# Side-chain replacements in an antibody Fv against a DUF3847 domain-containing protein

Target, a DUF3847 domain-containing protein: MNRVEKLLIKAQEISEIKRKERLRNMTDEELDNRIEQLRTELGISKEQYESPGFHSWLMNKVQQLRGELDEKN

Starting Fv, numbered sequentially along each chain: VH: QVQLVQSGGGLVQPGGSLRVSCAASGFTYNKYADDWVRQAPGKGFEWVGRSIKLGSDVTTEYAASVRGRFTISRHTSEDLLYLELNTVKTEDTAVYFCARTTPIRDRSTGEDYDEHIWGQGTMVTVSS VL: DIQMTQSPSSVSASVGDRVIITCRASQGVYEDLAWYQQKPGRAPRLLIYDASRLESGVPSRFSGRGSGTEFTLTINSLQPEDFATYYCQQDDSFPLTFGGGTKVEIK

Co-folded model of the target and the binder:
Amino acid sequence: MNRVEKLLIKAQEISEIKRKERLRNMTDEELDNRIEQLRTELGISKEQYESPGFHSWLMNKVQQLRGELDEKN
Amino acid sequence: QVQLVQSGGGLVQPGGSLRVSCAASGFTYNKYADDWVRQAPGKGFEWVGRSIKLGSDVTTEYAASVRGRFTISRHTSEDLLYLELNTVKTEDTAVYFCARTTPIRDRSTGEDYDEHIWGQGTMVTVSS
Amino acid sequence: DIQMTQSPSSVSASVGDRVIITCRASQGVYEDLAWYQQKPGRAPRLLIYDASRLESGVPSRFSGRGSGTEFTLTINSLQPEDFATYYCQQDDSFPLTFGGGTKVEIK
């Protein structure tokens, strides 16, 4: 898989993690480390991740990445 | 433990249709890429298409040589990947391979890896 | 389409030799480059992905280098099981494209 495809998979993963946190308060250290790793790879600051507008911002980023993938076709 | 087992293939006349199948076993992920790749006898490889699954979202891409004639599809309940070859030509004669790339996280090291699995190949012969 | 040019097209070598295979892309592909080994009648075997990452179960005598447009596969000490055809493949842009192959034969 190329860089854009890998980024799309990682963006979807961090979105799912954030949704779970909102629903059930996660405390797993391994999960926290994964969140930090994904944030770094995606260029997401801790402040952005914790903001109320994070999900909307991320969905706009995903749309942008999908557009880049489609343009390469 | 993870395997791609191919079936289908065989002889088909020009203008005809054929379906080849790729069955995955041992997979638990819902985010992966599947490719169809073909090799004409005594030749190199040609990419046919890719299906990328992101949970319930699926996107599909085709090589120009097969776009509009071939269709990649899947049956979610049994993790079956299909390649439907329609309006076939003699230049479609090849061994067809399916391949899967799955991103995997090694829990012991915390490192991400890509697992790459190939099917055994299925011969498609287009001849009158 | 990104054209992948592989060289040499064939090489005759002896067991223990160092073999270097090159792959050139017609435009930059970052590190989205894989190396495959294929023996007659078999599925290809992934050796190297992301230009330099060794696939699990592949001997360390195989190594990959490069970025952008120029890439190399090196076999440091050729073994009898390494006589095969080798292909590079870019995974940066659709359509995914392969090099023409390099056949490594016994001298």
């Amino acid at each position: 898989m190329n860089r854009v495809e890998k980024l799309l998979i990682k963006a979807q993963e961090i979105s799912e993690i954030k949704r779970k946190e909102r629903l059930r308060n996660m405390t797993d250290e391994e999960l926290d480390n994964r969140i930090e790793q994904l944030r770094t790879e995606l260029g997401i600051s801790k402040e952005q991740y914790e903001s109320p507008g994070f999900h909307s911002w991320l969905m706009n980023k995903v749309q942008q990445l999908r557009g880049e993938l489609d343009e390469k076709n | 433990q993870v395997q791609l087992v191919q079936s289908g293939g065989g002889l088909v006349q020009p203008g005809g249709s054929l379906r080849v199948s790729c069955a995955a076993s041992g997979f638990t992920y819902n985010k992966y890429a599947d490719d169809w790749v073909r090799q004409a006898p005594g030749k190199g490889f040609e990419w046919v298409g890719r299906s990328i699954k992101l949970g319930s979202d699926v996107t599909t891409e085709y090589a120009a040589s097969v776009r509009g004639r071939f269709t990649i599809s899947r049956h979610t309940s049994e993790d079956l990947l299909y390649l439907e070859l329609n309006t076939v030509k003699t230049e479609d004669t090849a061994v067809y391979f399916c391949a899967r790339t799955t991103p995997i996280r090694d829990r012991s090291t915390g490192e991400d890896y890509d697992e790459h699995i190939w099917g055994q190949g299925t011969m498609v012969t287009v001849s009158s | 389409d990104i054209q992948m040019t592989q060289s040499p097209s064939s090489v005759s070598a002896s067991v223990g030799d160092r073999v270097i295979i090159t792959c050139r892309a017609s435009q930059g592909v970052y590190e989205d480059l894989a190396w495959y080994q294929q023996k007659p009648g078999r599925a290809p075997r992934l050796l190297i992905y992301d230009a330099s990452r060794l696939e699990s179960g592949v001997p360390s005598r195989f190594s990959g280098r490069g970025s952008g447009t120029e890439f190399t596969l090196t076999i440091n000490s050729l073994q009898p099981e390494d006589f095969a055809t080798y292909y590079c493949q870019q995974d940066d842009s659709f359509p995914l494209t392969f090099g023409g192959g390099t056949k490594v034969e016994i001298k």

All structures were modeled, so every effect on binding is a prediction rather than a measurement.

## VH I52K and L54I

The predicted effect of VH I52K with L54I was strongly negative. In the starting design, these CDR-H2 residues met a target helix: I52 lay against target E5, while L54 touched target I9 and made a backbone hydrogen bond with target Q12. The variant could not be placed reliably, leaving no new contacts to explain the loss. The starting design remained the baseline.

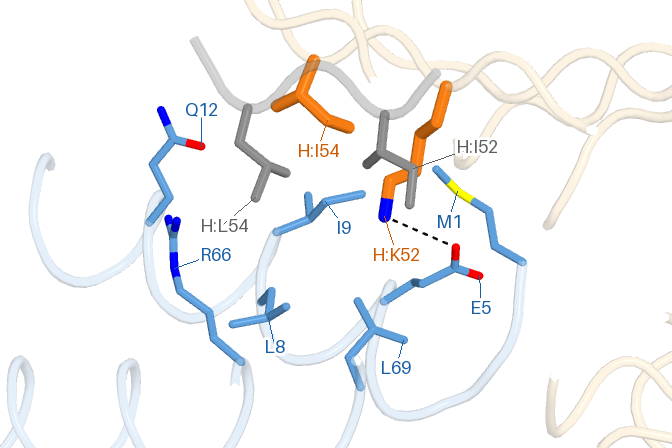
VH I52K and L54I near target E5, I9 and Q12, with old side chains gray, new ones orange and target residues blue. In every panel, a dashed line is a polar contact in that particular model; the text counts only contacts that most of the models share.

## VH K31H and I52L

With VH K31H and I52L, computed binding went up. In CDR-H1, H31 kept the contact with target I9 but gave up lysine's packing against target Q12 and its salt bridge to target E16, which suggested that this bridge was dispensable. VH L52 rested on target E5 as isoleucine had. No added contact explained the gain, and both replacements entered the baseline.

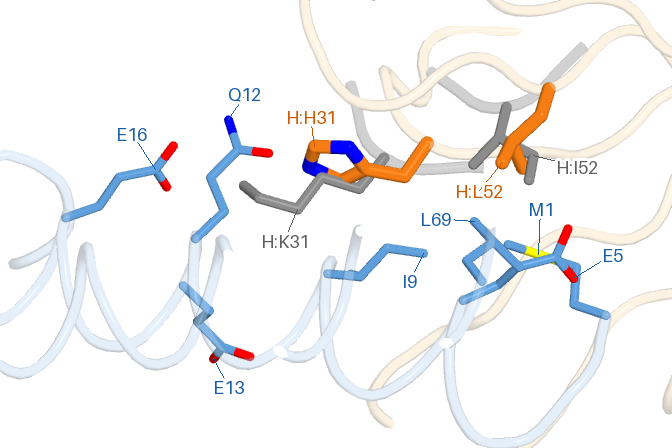
VH K31H and I52L with target E5, I9, Q12 and E16.

## VH H31Y, D57F and D114E

Together, VH H31Y, D57F and D114E were predicted to be harmful. VH Y31 only grazed target I9, Q12 and E16, and VH F57 traded a salt bridge with target R66 for packing. In CDR-H3, E114 kept the bridge to target K6 and added a hydrogen bond to the target M1 backbone. Elsewhere, VH E61 came near target D70, another acid. Poorer charge pairing may have outweighed the new bond, and the baseline was kept.

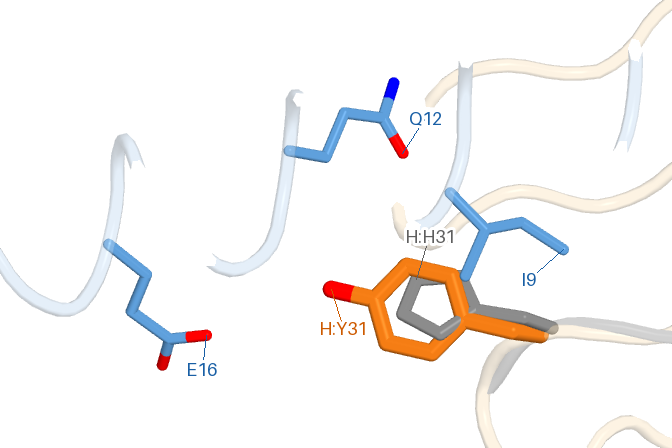
VH H31Y beside target I9, Q12 and E16.

## VH D57E and P103L, VL F94E

The variant carrying VH D57E, VH P103L and VL F94E was expected to enhance affinity, and it became the baseline. VH E57 preserved the salt bridge to target R66. In CDR-H3, P103 had touched target M1 and I9, whereas leucine lay across target K6, I9 and K10. The hydrocarbon stems of two lysines and an isoleucine plausibly made a good seat for it.

VL E94 stayed against target N73, and its backbone hydrogen bond moved there from target K72, although its charge sat near target E5. Hydrogen bonds from VH E61 to target N73 and VH D112 to target Q37 disappeared. The gain could not be assigned to any single replacement.

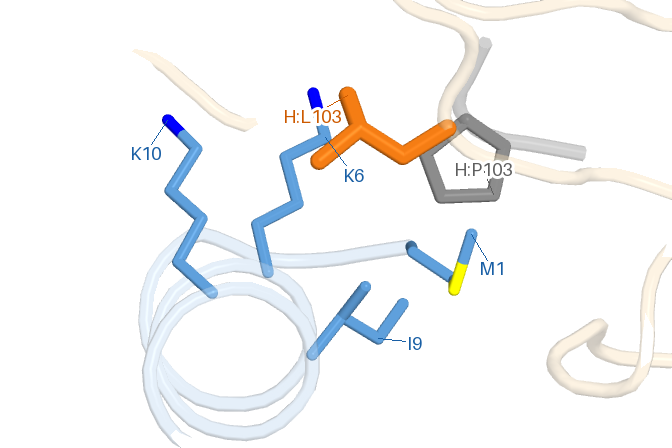
VH P103L among target M1, K6, I9 and K10.

## VH L103Y and R105F, VL E55Y

VH L103Y, VH R105F and VL E55Y were predicted to be harmless but no advance, so the baseline stood. VH Y103 retained leucine's partners and hydrogen-bonded to target R34. VH F105 lay against target M26 and R34, removing a positive charge beside the latter. VL position 55 made no lasting contact in either form. New packing by VH R107 and VL D92 may have been offset by losses, including VH L54 against target L8 and VL D91 against target M1.

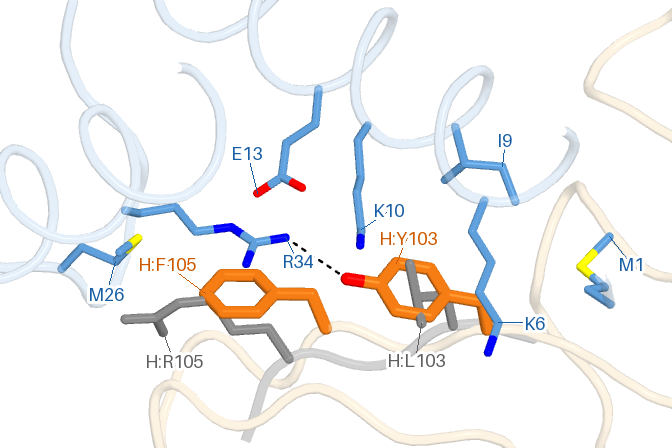
VH L103Y and R105F with target K6, I9, K10, M26 and R34.

## VH E57W and R107Y

Computed binding held about level with VH E57W and R107Y, and neither was carried forward. VH W57 exchanged the salt bridge to target R66 for packing against target R66 and L69. VH Y107 leaned on target M26, giving up arginine's bridge to target E30 and its hydrogen bond to the target N25 backbone. VH G110 also lost its backbone bond to target Q37. Aromatic surface apparently made up for the missing polar contacts without surpassing them.

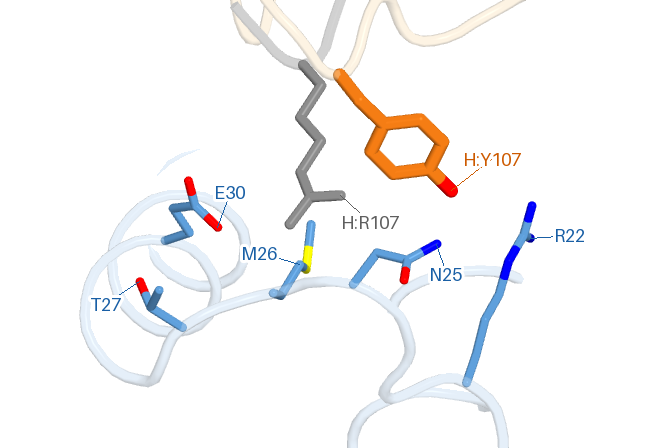
VH R107Y near target N25, M26 and E30.

## VH N30G and G55S, VL Y30K

The combination of VH N30G, VH G55S and VL Y30K was predicted to be severely damaging and was dropped. The two VH residues had only brushed target Q12, while VL Y30 had rested against target R3. No dependable bound arrangement emerged. A lysine beside that arginine could be repelled, and adding or removing glycine can alter loop shape, but both explanations remained conjecture.

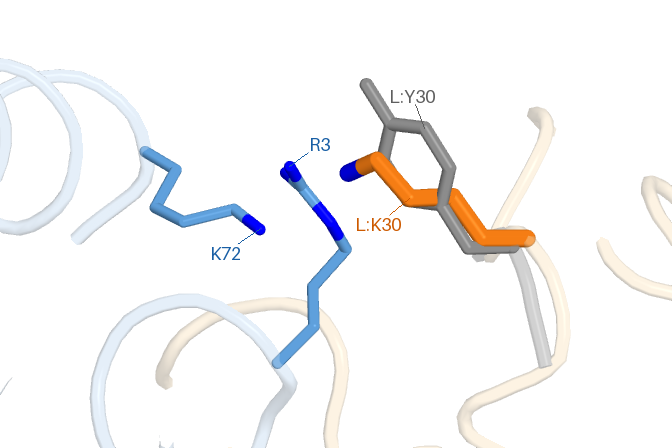
VL Y30K, laid onto the earlier design's pose, with target R3 and K72.

## VH R50G and T101I, VL D91H

Computed binding went down sharply with VH R50G, VH T101I and VL D91H, leaving the baseline unchanged. VH R50 had formed a salt bridge with target E5. VH T101 and VL D91 had both touched target M1, and the aspartate had hydrogen-bonded to its backbone. The variant's placement was too uncertain to give contacts, but disturbing several partners of the target's N-terminal segment at once was a plausible cause.

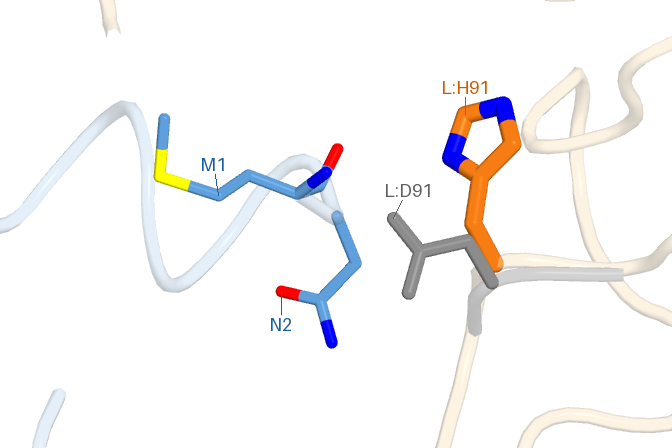
VL D91H, superimposed on the earlier design's pose, with target M1 and N2.

## VH D114E, VL E94F

Pairing VH D114E with VL E94F was expected to reduce affinity greatly, and the pair was discarded. In the baseline, VH D114 bridged to target K6 and VL E94 contacted target N73; the variant yielded no trustworthy complex. Earlier contacts did not explain this, since VH E114 and VL F94 had each been accommodated in previous models. Their effects may have depended on the surrounding sequence.

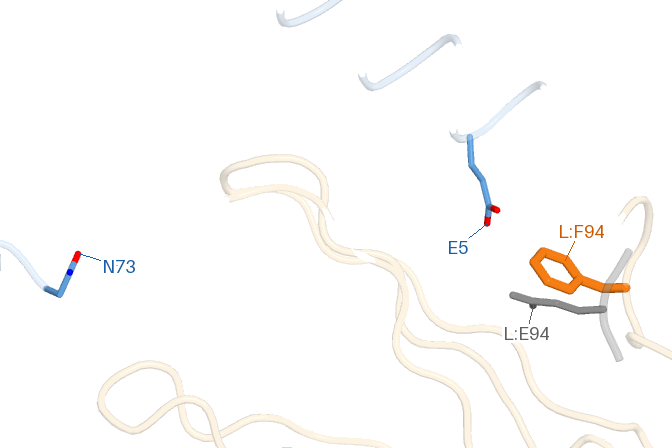
VL E94F with target E5 and N73.

## VH R105F, VL E94Y

VH R105F with VL E94Y was predicted to be advantageous, and both joined the baseline. VH F105 kept the packing against target R34 without arginine's like charge. Similarly, VL Y94 kept the packing and backbone hydrogen bond with target N73 while removing an acid near target E5. VH R107 also gained contact with target M26. Relief of repulsion was a reasonable explanation at both sites, though their shares were not separated.

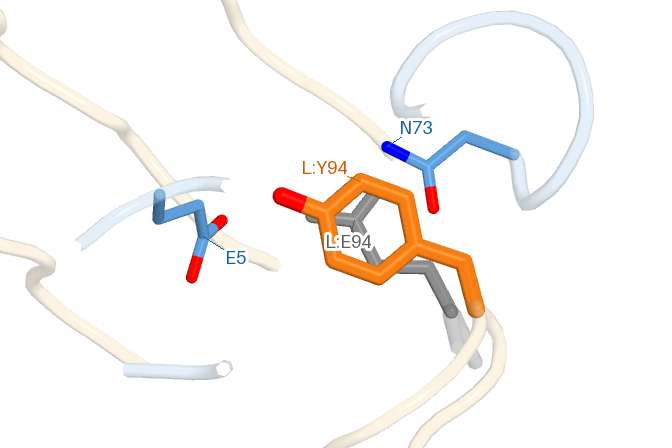
VL E94Y alongside target E5 and N73.

## VH N30K and L103Y

For VH N30K with L103Y, the predicted effect was strongly negative, and the baseline stayed. VH K30 formed a salt bridge with target E16, where asparagine had merely skimmed target Q12. VH Y103 still covered target K6, I9 and K10, but VH A33 lost its contact with target M1. The new bridge may have been worth less than a close fit around the target's first residue.

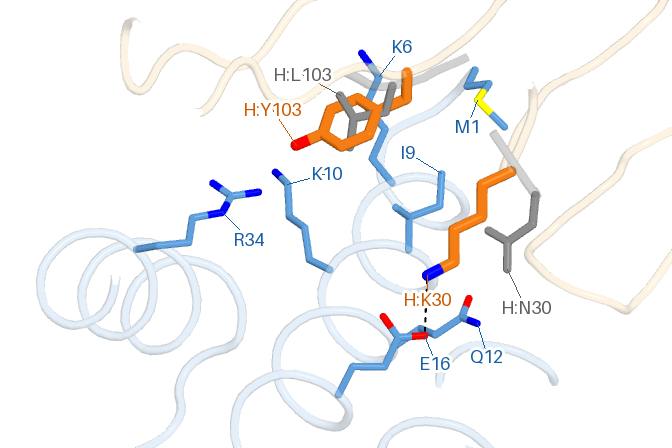
VH N30K and L103Y with target M1, K6, I9, K10, Q12 and E16.

## VH F105Y and D112E

The conservative replacements VH F105Y and D112E were predicted to be harmful and were not kept. VH Y105 still lay on target R34. Like aspartate, VH E112 bridged to target K10 and R34 while sitting near the acidic target E41. The only contact lost was VH R107 packing against target E30, which offered little explanation for the decline.

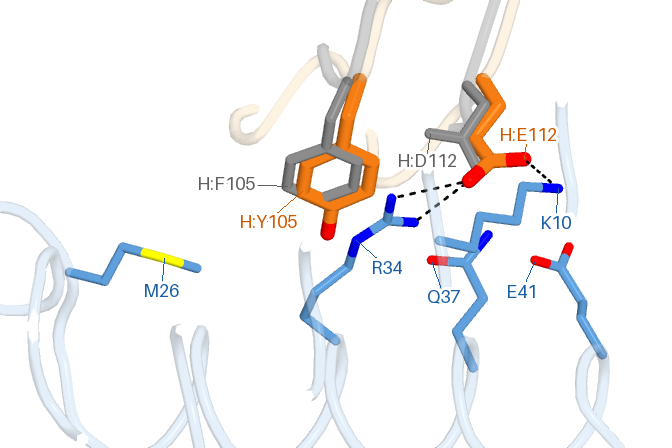
VH F105Y and D112E near target K10, R34 and E41.

## VH S56D and T101E

With VH S56D and T101E, computed binding went down, so the baseline was retained. VH position 56 had no stable target partner before or after. VH T101 had only lightly touched target M1, whereas glutamate packed against it and hydrogen-bonded to its backbone. VL Y94 gained a hydrogen bond to target E5, but VL Y30 and D32 lost contacts with target R3, and VL D91 lost a backbone bond to target N2. The longer side chain may have shifted the target's N-terminus away from VL.

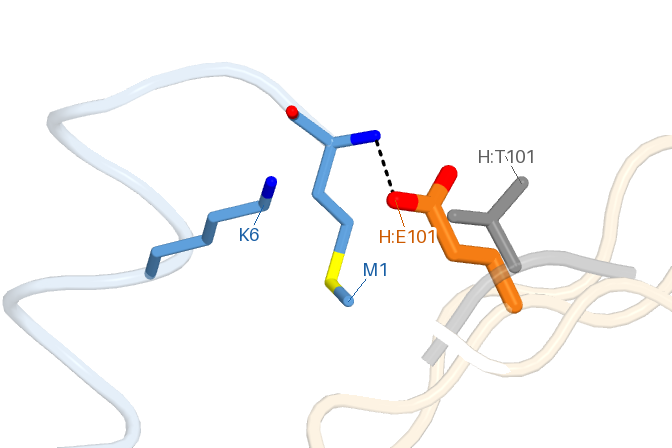
VH T101E with target M1 and K6.

## VH N30K and T101E

VH N30K with T101E was expected to reduce affinity and was set aside. This time VH K30 found no steady partner. VH E101 again engaged target M1, VL Y94 again bonded to target E5, and VH H31 gained contact with target Q12. However, VL Y30 left target R3, and VL D91 lost hydrogen bonding to target N2. Similar losses with a different companion replacement pointed toward T101E, although it was never tested alone.

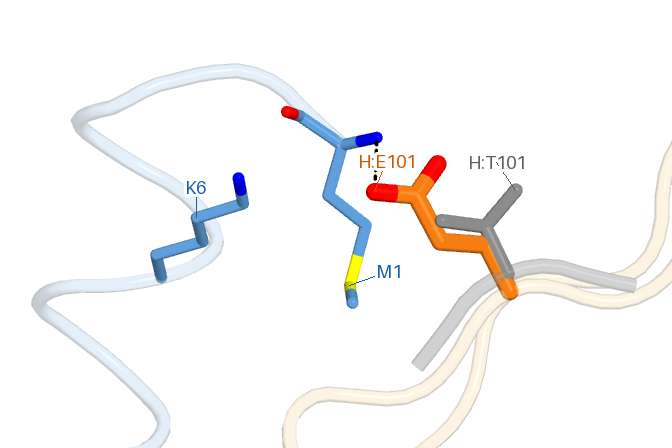
VH T101E beside target M1 and K6.

## VH T101E and L103Y

Combining VH T101E and L103Y was predicted to be highly damaging, and neither was adopted. VH E101 packed and bonded with target M1 as before, and VH Y103 added a hydrogen bond to target K10 while keeping leucine's contacts. Meanwhile, VH D112 lost its salt bridge to target K10, VH A33 left target M1, and VH L54 left target L8. The larger residues seemed to gain their contacts at their neighbors' expense.

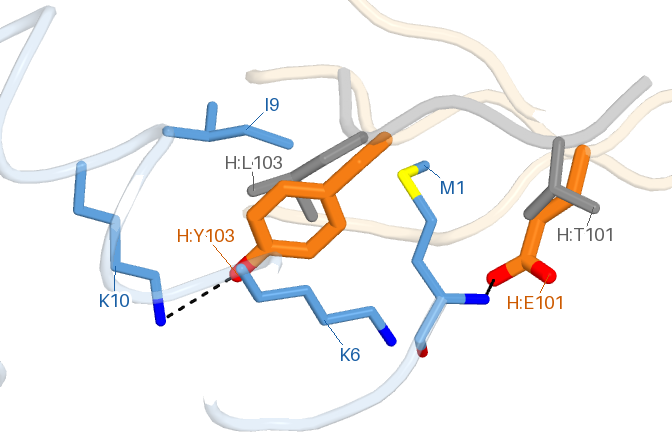
VH T101E and L103Y among target M1, K6, I9 and K10.

## The resulting design

The best design overall: VH: QVQLVQSGGGLVQPGGSLRVSCAASGFTYNHYADDWVRQAPGKGFEWVGRSLKLGSEVTTEYAASVRGRFTISRHTSEDLLYLELNTVKTEDTAVYFCARTTLIFDRSTGEDYDEHIWGQGTMVTVSS VL: DIQMTQSPSSVSASVGDRVIITCRASQGVYEDLAWYQQKPGRAPRLLIYDASRLESGVPSRFSGRGSGTEFTLTINSLQPEDFATYYCQQDDSYPLTFGGGTKVEIK

It carried VH K31H, I52L, D57E, P103L and R105F, plus VL F94Y, reached by way of glutamate. Its computed binding was far above that of the start, with moderate confidence in the modeled interface.

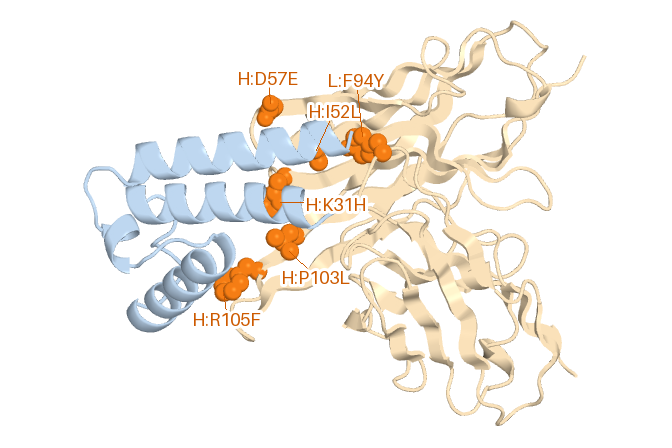
The final complex, with the target pale blue, the binder pale orange and side chains that differ from the start as orange spheres.

## What this target wants from a binder

The predictions favored an undisturbed cradle for the target's N-terminus: small VH A33 and acidic VL D91 at target M1, with VL Y30, D32 and D92 around target N2 and R3. They also favored complementary charges, with VH R50 and R107 facing target E5 and E30, VH D114 and VL D50 facing target K6, VH D112 facing target K10 and R34, and VH E57 facing target R66. Aromatics at VH 57 and 107 were tolerated as a pair.

For packing, the preferred set was histidine at VH 31 and leucines at VH 52, 54 and 103 along the target's first helix, with uncharged aromatics at VH 105 and VL 94, where charged residues had met like charges.

The predictions disfavored combinations that enlarged VH 101, lengthened the aspartates at VH 112 or 114, or placed lysine at VH 30, VH 52 or VL 30. Variants with tyrosine at VH 103 were at best neutral. An added hydrogen bond or salt bridge brought no predicted benefit when established contacts with target M1, N2 or R3 were lost alongside it.